Designing a nanobody against an ASCH domain-containing protein

The target is an ASCH domain-containing protein, possibly just one domain of it. The site combines helices, loops and a little strand, with many acidic residues among nonpolar and aromatic ones. Every structure and outcome here is computed, and none rests on a binding measurement.

Target: MLTEKPIIEREKPPKRLRFADPLPELVLSGEKNATWRIDDDKNLQIGDILSLQRMDDTEFGRAEVTGIKDTKFGELTEEDKIGHEKFLSDDDMLRTYSDYYNRAVFLDTSLKIVRFELK

Starting nanobody: QVQLVESGGGLVQPGGSLRLSCAASGSVPSIVVMGWYRQAPGEQRESVASMLGSSQAWYADSVKGRFTISRDNAKNTVALQMNSLKPEDTAVYYCHAVQGRNREQILYWGQGTQVTVSS

Predicted complex (target, then binder):
Amino acid sequence: MLTEKPIIEREKPPKRLRFADPLPELVLSGEKNATWRIDDDKNLQIGDILSLQRMDDTEFGRAEVTGIKDTKFGELTEEDKIGHEKFLSDDDMLRTYSDYYNRAVFLDTSLKIVRFELK
Amino acid sequence: QVQLVESGGGLVQPGGSLRLSCAASGSVPSIVVMGWYRQAPGEQRESVASMLGSSQAWYADSVKGRFTISRDNAKNTVALQMNSLKPEDTAVYYCHAVQGRNREQILYWGQGTQVTVSS
């Protein structure tokens, strides 16, 4: 970080991401450092600061977005899956995301991989 | 709307076992997380175990190795097998469910079932 000095005192407010149990504990342990999002309505970008929150809106950590990749569920590589919670099968994965978004999700559905590092 | 109905609580001796069950009923949409919280008299409600989809289970440290969560997604039920029960497990146990993600996320709670571990 080159920092001489941070002149800008006012930084952009962090973008809030809520995580249902059991995901906060995976983030805090370091096992999870990526989130997969369909239709990213927060327009997450590299360099964004995240407020990581539980479902009761209690913040459990802060993070910086370090990577963004657009892909499809059927095109996820083993490298893409590093740092993300695992699924027992593609069917379980697709059902989980169908439940998250209350819509059908298929292998050709697009997703954004958002990588982050705890601060 | 979703209603959560718990069963299986009761009085048991230390070292005993109980199995709690919870079924989601009513107009049952996409339920992404089901889990269990508990509250002892005079204490805050605490998370005991949660399951995201069918793949990712989490347990509080105080119950790891003794409790097992399972879901039957076809019937929208979650169970908590509680083995090697201790007096400090005495509490009201609440079923909990999460529908959706982000904008339309809704939390549901059961009315609770008493578990008492006592000689």
């Amino acid at each position: 970080m080159l920092t001489e000095k941070p002149i800008i005192e006012r930084e952009k407010p962090p973008k809030r991401l809520r995580f249902a149990d059991p995901l906060p504990e995976l983030v805090l342990s370091g096992e999870k450092n990526a989130t997969w999002r369909i239709d990213d309505d927060k327009n997450l970008q590299i360099g964004d600061i995240l407020s990581l929150q539980r479902m009761d809106d209690t913040e459990f950590g802060r993070a910086e977005v370090t990577g963004i990749k657009d892909t499809k569920f059927g095109e996820l590589t083993e490298e893409d899956k590093i740092g993300h919670e695992k699924f027992l099968s593609d069917d379980d994965m697709l059902r989980t995301y169908s439940d998250y978004y209350n819509r059908a999700v298929f292998l050709d559905t697009s997703l954004k991989i958002v990588r982050f590092e705890l601060k | 709307q979703v209603q959560l109905v718990e069963s299986g609580g009761g009085l048991v001796q230390p070292g005993g076992s109980l199995r709690l069950s919870c079924a989601a009923s009513g107009s049952v949409p996409s339920i992404v997380v089901m889990g269990w919280y508990r509250q002892a008299p005079g204490e805050q409600r605490e998370s005991v175990a949660s399951m995201l989809g069918s793949s990712q289970a989490w347990y509080a440290d105080s119950v790891k190795g003794r409790f097992t969560i399972s879901r039957d997604n076809a019937k929208n039920t979650v169970a908590l097998q509680m083995n090697s029960l201790k007096p400090e497990d005495t509490a009201v146990y609440y079923c909990h469910a999460v529908q959706g993600r982000n904008r339309e996320q809704i939390l549901y709670w059961g009315q609770g079932t008493q578990v008492t571990v006592s000689s």

Numbering is sequential along each chain, without an antibody scheme. Each variant makes one edit to the incumbent, the best binder so far.

What does G53→P do in the binder's CDR2 loop?

Prediction: It ranks far worse. G53 only grazes target D92 and T96, yet with proline no reliable binding pose emerges. Proline's ring restricts the backbone and may forbid a turn that glycine allows.

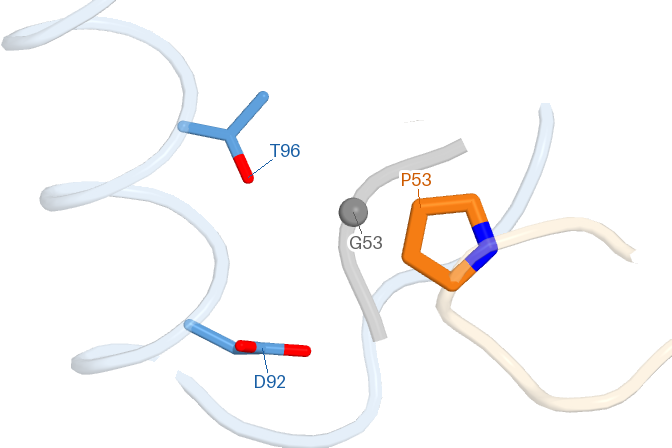
G53→P near target D92 and T96, with the old side chain gray, the new one orange and target residues blue. In every panel, a dashed line is a polar contact in that particular model; the text follows the consensus of the predictions, so the two can differ.

How does I31→N fare in CDR1?

Prediction: The variant is predicted to bind much worse. Binder I31 just brushes target D99, which cannot explain why the asparagine variant lacks a dependable pose. The nonpolar side chain may support its own loop.

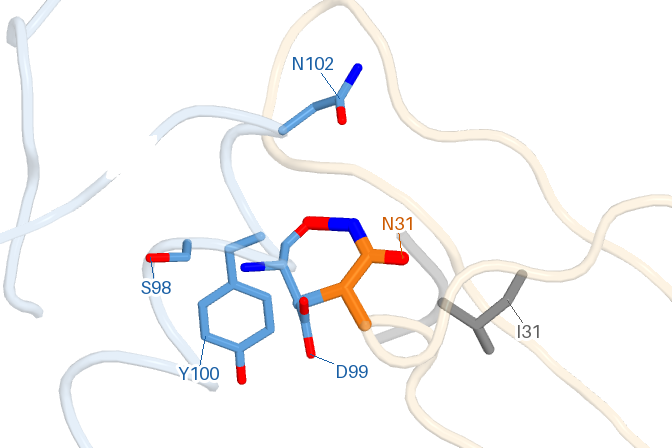
I31→N with target S98, D99, Y100 and N102.

What follows from G100→S in CDR3?

Prediction: It ranks worse. Both residues lie at the margin of target D99 and Y100, but the pose shifts. Binder N102 gains backbone hydrogen bonds to that pair, while binder V32 loses its packing against them. Even a small side chain may disturb the loop's seating.

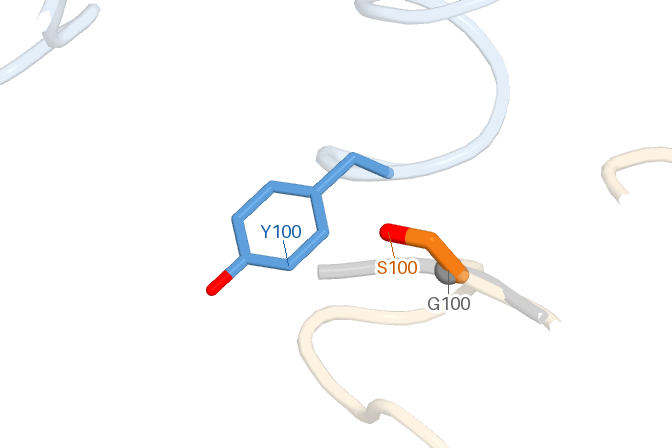
G100→S near target Y100, with the old binder overlaid on the new pose.

What about N102→S, also in CDR3?

Prediction: This is computed to be strongly unfavorable. Binder N102 hydrogen-bonds to target R37, and the serine variant cannot be placed with confidence. Serine is polar too, but may lack the reach.

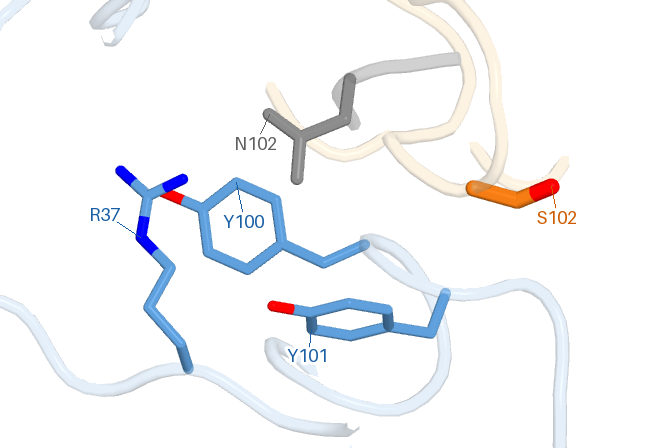
N102→S overlaid on the earlier pose, with target R37, Y100 and Y101.

How does V98→A compare, near the start of CDR3?

Prediction: It ranks far worse, with no trustworthy pose. Binder V98 has only a glancing contact with target M55, too little to explain this. Its branched side chain may brace the loop's base.

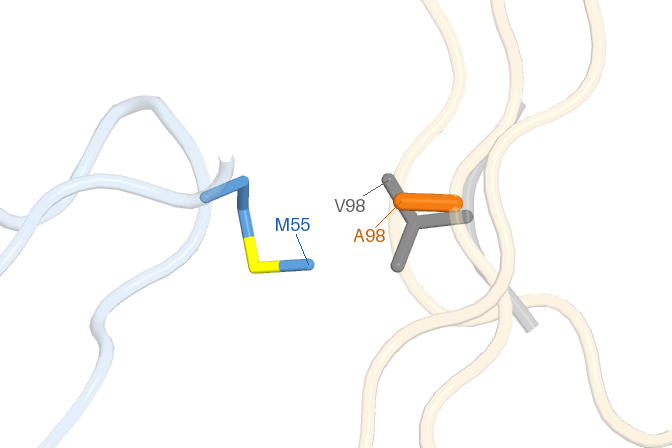
V98→A overlaid on the earlier pose, with target M55.

What happens with L52→F in CDR2?

Prediction: Much worse binding is predicted. Binder L52 nestles against target L23, T96 and Y100, whereas phenylalanine leaves the pose uncertain. The patch suits nonpolar carbon but probably has no room for a rigid ring.

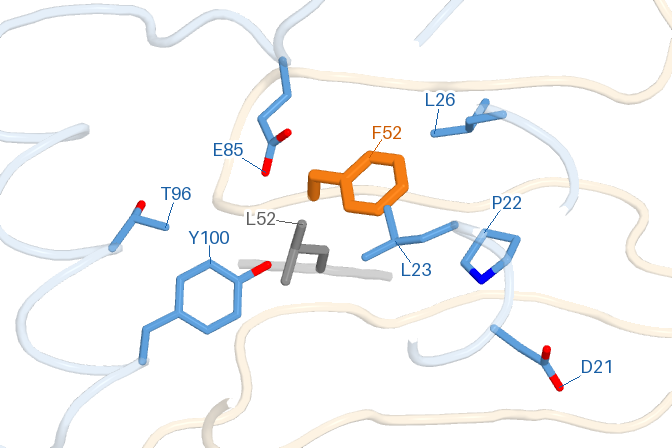
L52→F among target P22, L23, T96 and Y100.

Where does R101→S in CDR3 leave the binder?

Prediction: The variant ranks far worse and has no credible pose. Binder R101 lies against target R37, Y100 and Y101, hydrogen-bonding to Y101 and the backbones of W36 and Y100. Its long reach apparently outweighs the like charge of R37, and serine cannot span that surface.

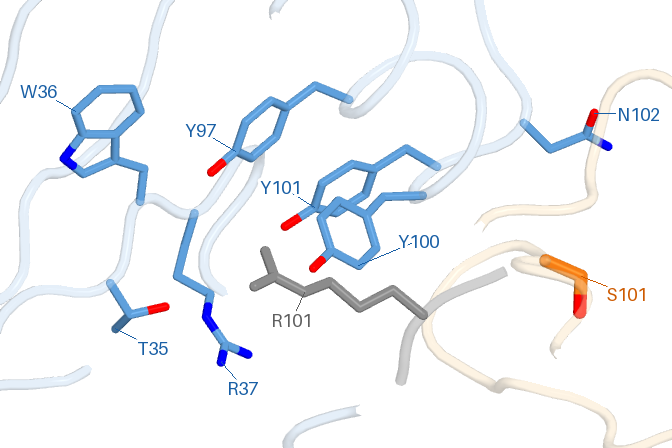
R101→S overlaid on the earlier pose, with target W36, R37, Y100 and Y101.

Back in CDR1, what does I31→G do?

Prediction: It is computed to be highly unfavorable, again without a reliable pose. The light touch on target D99 explains little, so lost support within the binder remains the likelier cause.

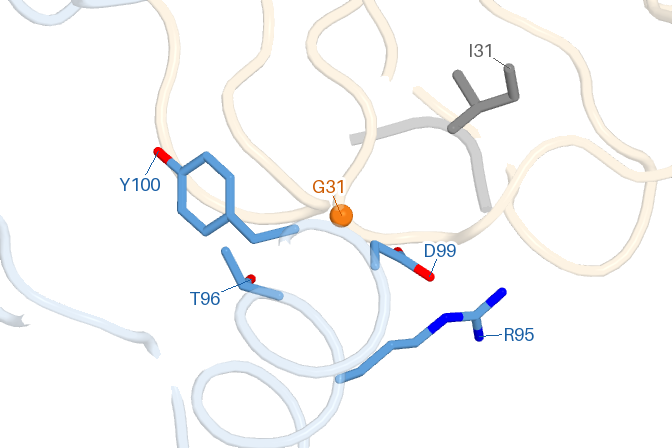
I31→G overlaid on the earlier pose, with target R95, T96, D99 and Y100.

How does Q56→I fare in CDR2?

Prediction: It is predicted to bind better and becomes the incumbent. Glutamine rests on target P22, L26 and E85, while isoleucine rests on E85, K86 and F87. Binder S54 adds a hydrogen bond to target D92, though binder S55 leaves target F87. A nonpolar side chain plausibly suits the aromatic ring and neighboring carbon chains.

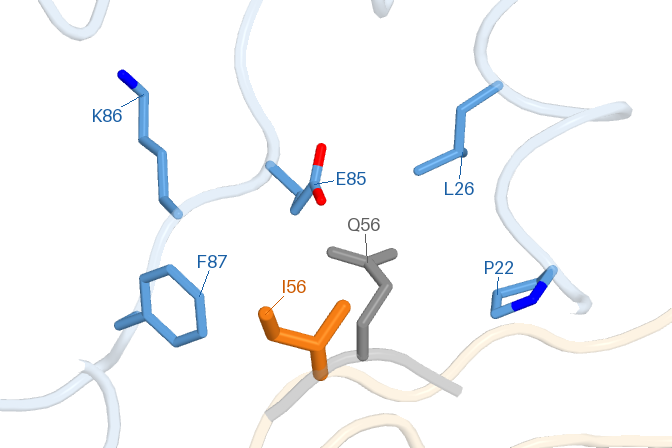
Q56→I with target P22, L26, E85, K86 and F87.

What comes of G100→R in CDR3?

Prediction: It ranks worse. Unlike glycine, arginine presses on target M55 and Y100 and hydrogen-bonds to the Y100 backbone, but it also approaches positively charged target R18. The pose shifts, and binder Y37 loses its hydrogen bond to target D21. Since serine also shifts the pose, repulsion is probably not the whole story.

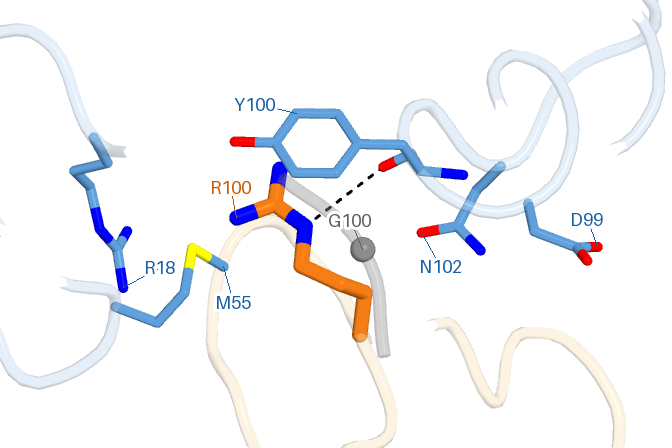
G100→R with target R18, M55, D99 and Y100.

And L52→V in CDR2?

Prediction: This is computed to be unfavorable. In the incumbent, binder L52 meets target L23, E85, T96 and Y100, while valine reaches only P22. With phenylalanine also ranking lower, the space appears to fit leucine's size and shape.

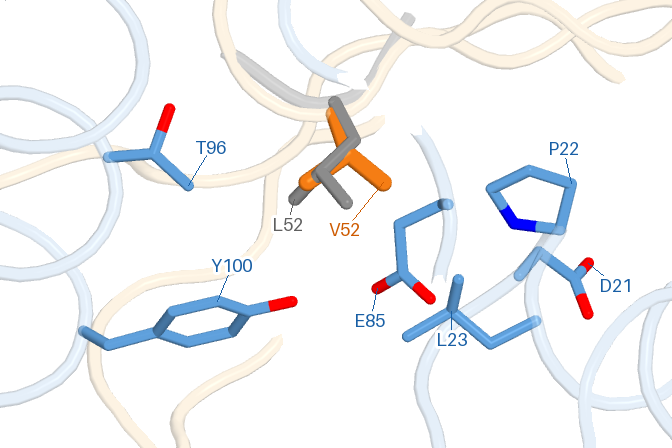
L52→V with target P22, L23, E85, T96 and Y100.

What is the effect of S30→G in CDR1?

Prediction: The variant ranks better and takes over as incumbent. Serine sits against target D99 and hydrogen-bonds to target N102, while glycine merely skims D99. Binder V33 and H96 now pack against target D21, H96 with a hydrogen bond, while binder R101 loses contact with target W36 and R37. Added flexibility may let the binder settle toward D21.

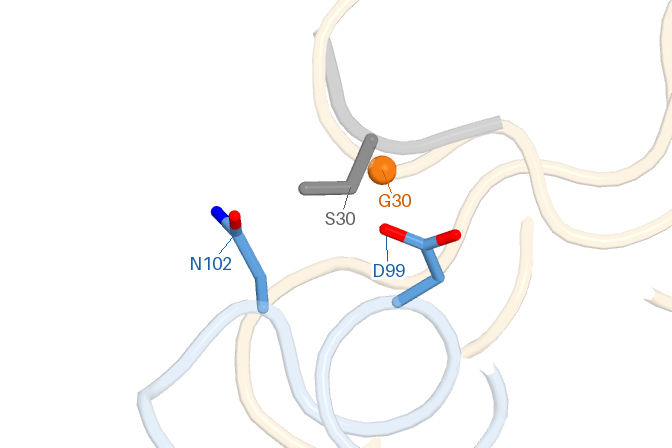
S30→G beside target D99 and N102.

How does I31→R compare in the same loop?

Prediction: It is predicted to bind far worse. Like isoleucine, arginine hardly meets target D99, and it forms no salt bridge. Despite gains elsewhere, binder H96 loses its hydrogen bond to target D21, and binder S54 one to target D92. All the replacements tried here fit a structural role for isoleucine.

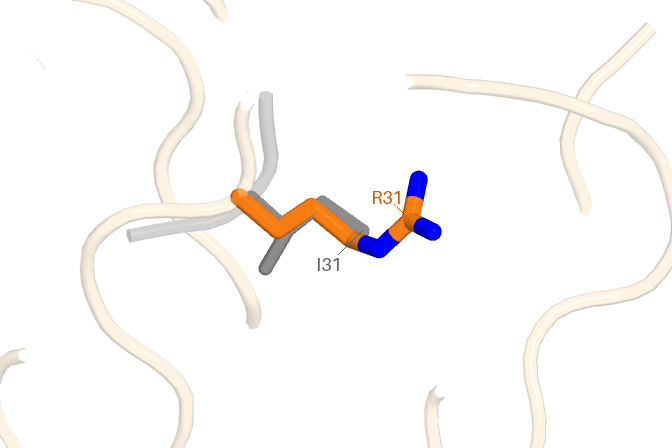
I31→R, with no target residue close enough to be drawn.

What does V33→T bring to CDR1?

Prediction: It is computed to be favorable and is carried forward. Threonine keeps valine's packing on target D21 and adds a hydrogen bond to its backbone, probably because it offers a hydroxyl in nearly the same shape. Binder S55 also gains contacts with target F87, L88 and D92, although binder L52 loses target Y100.

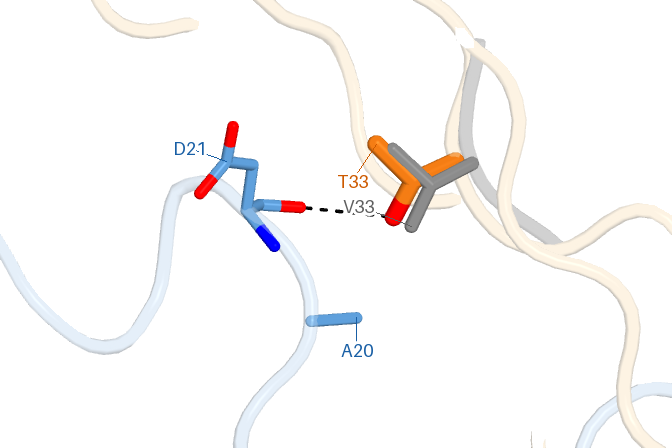
V33→T beside target A20 and D21.

What happens with G53→A in CDR2?

Prediction: It ranks far worse. Alanine grazes target D92 and T96 just as glycine does, but binder S54 loses its backbone hydrogen bond to D92, and binder S55 loses its hold on target F87 and L88. Together with proline, this suggests the turn needs glycine's backbone freedom.

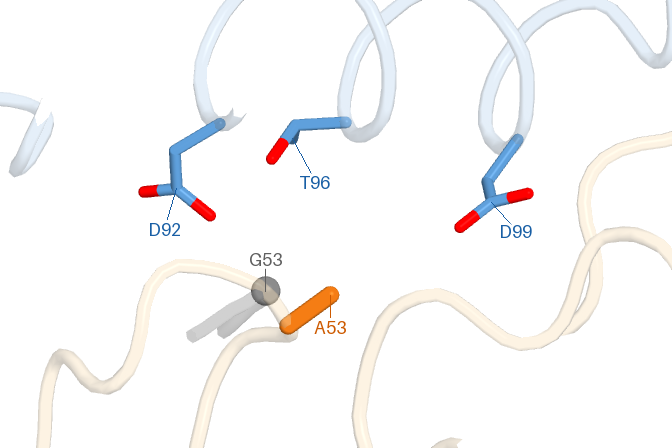
G53→A near target D92, T96 and D99.

Next door, what does S54→K do?

Prediction: It ranks about the same, so the incumbent stays. Lysine keeps the backbone hydrogen bond to target D92 and adds packing there, but no salt bridge. The backbone seems to matter more here than the side chain.

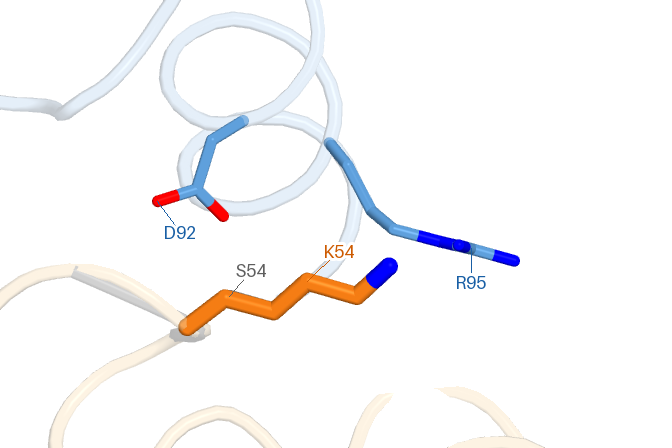
S54→K with target D92 and R95.

The best design overall carries Q56→I, S30→G and V33→T. It ranks far better than the start, and its interface is predicted with confidence.

Final nanobody: QVQLVESGGGLVQPGGSLRLSCAASGSVPGIVTMGWYRQAPGEQRESVASMLGSSIAWYADSVKGRFTISRDNAKNTVALQMNSLKPEDTAVYYCHAVQGRNREQILYWGQGTQVTVSS

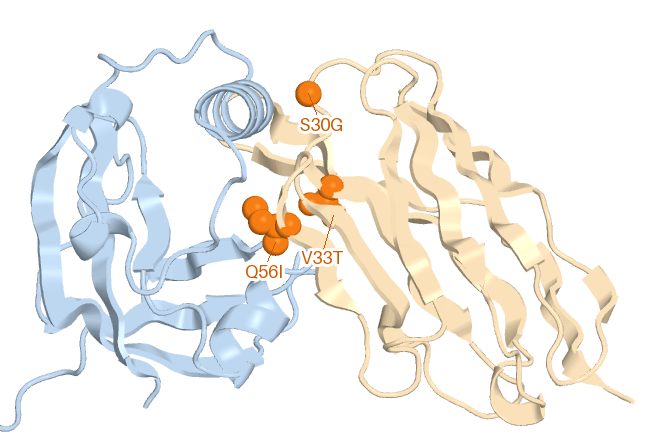
The final complex, with the target pale blue, the binder pale orange and the changed side chains as orange spheres.

What, then, does this target want? The predictions favor hydrogen-bonding partners around target D21, supplied by binder T33, Y37 and H96. They favor a medium-sized nonpolar residue, binder L52, against target P22, L23 and T96, and another, I56, against P22, E85 and F87. Binder S55 and the backbone of S54 hold target D92. Though untested by edits, binder W58 covers target P22 and E25, V32 meets D99 and Y100, and R103 forms a salt bridge with D41.

The predictions also favor glycine at binder positions 30, 53 and 100, and keeping I31 and V98, which finally packs on target A20 and M55. They disfavor serine in place of binder R101 or N102, although neither features among the final design's main contacts. Above all, they argue against resizing binder L52, or assuming that a residue with little target contact is free to change.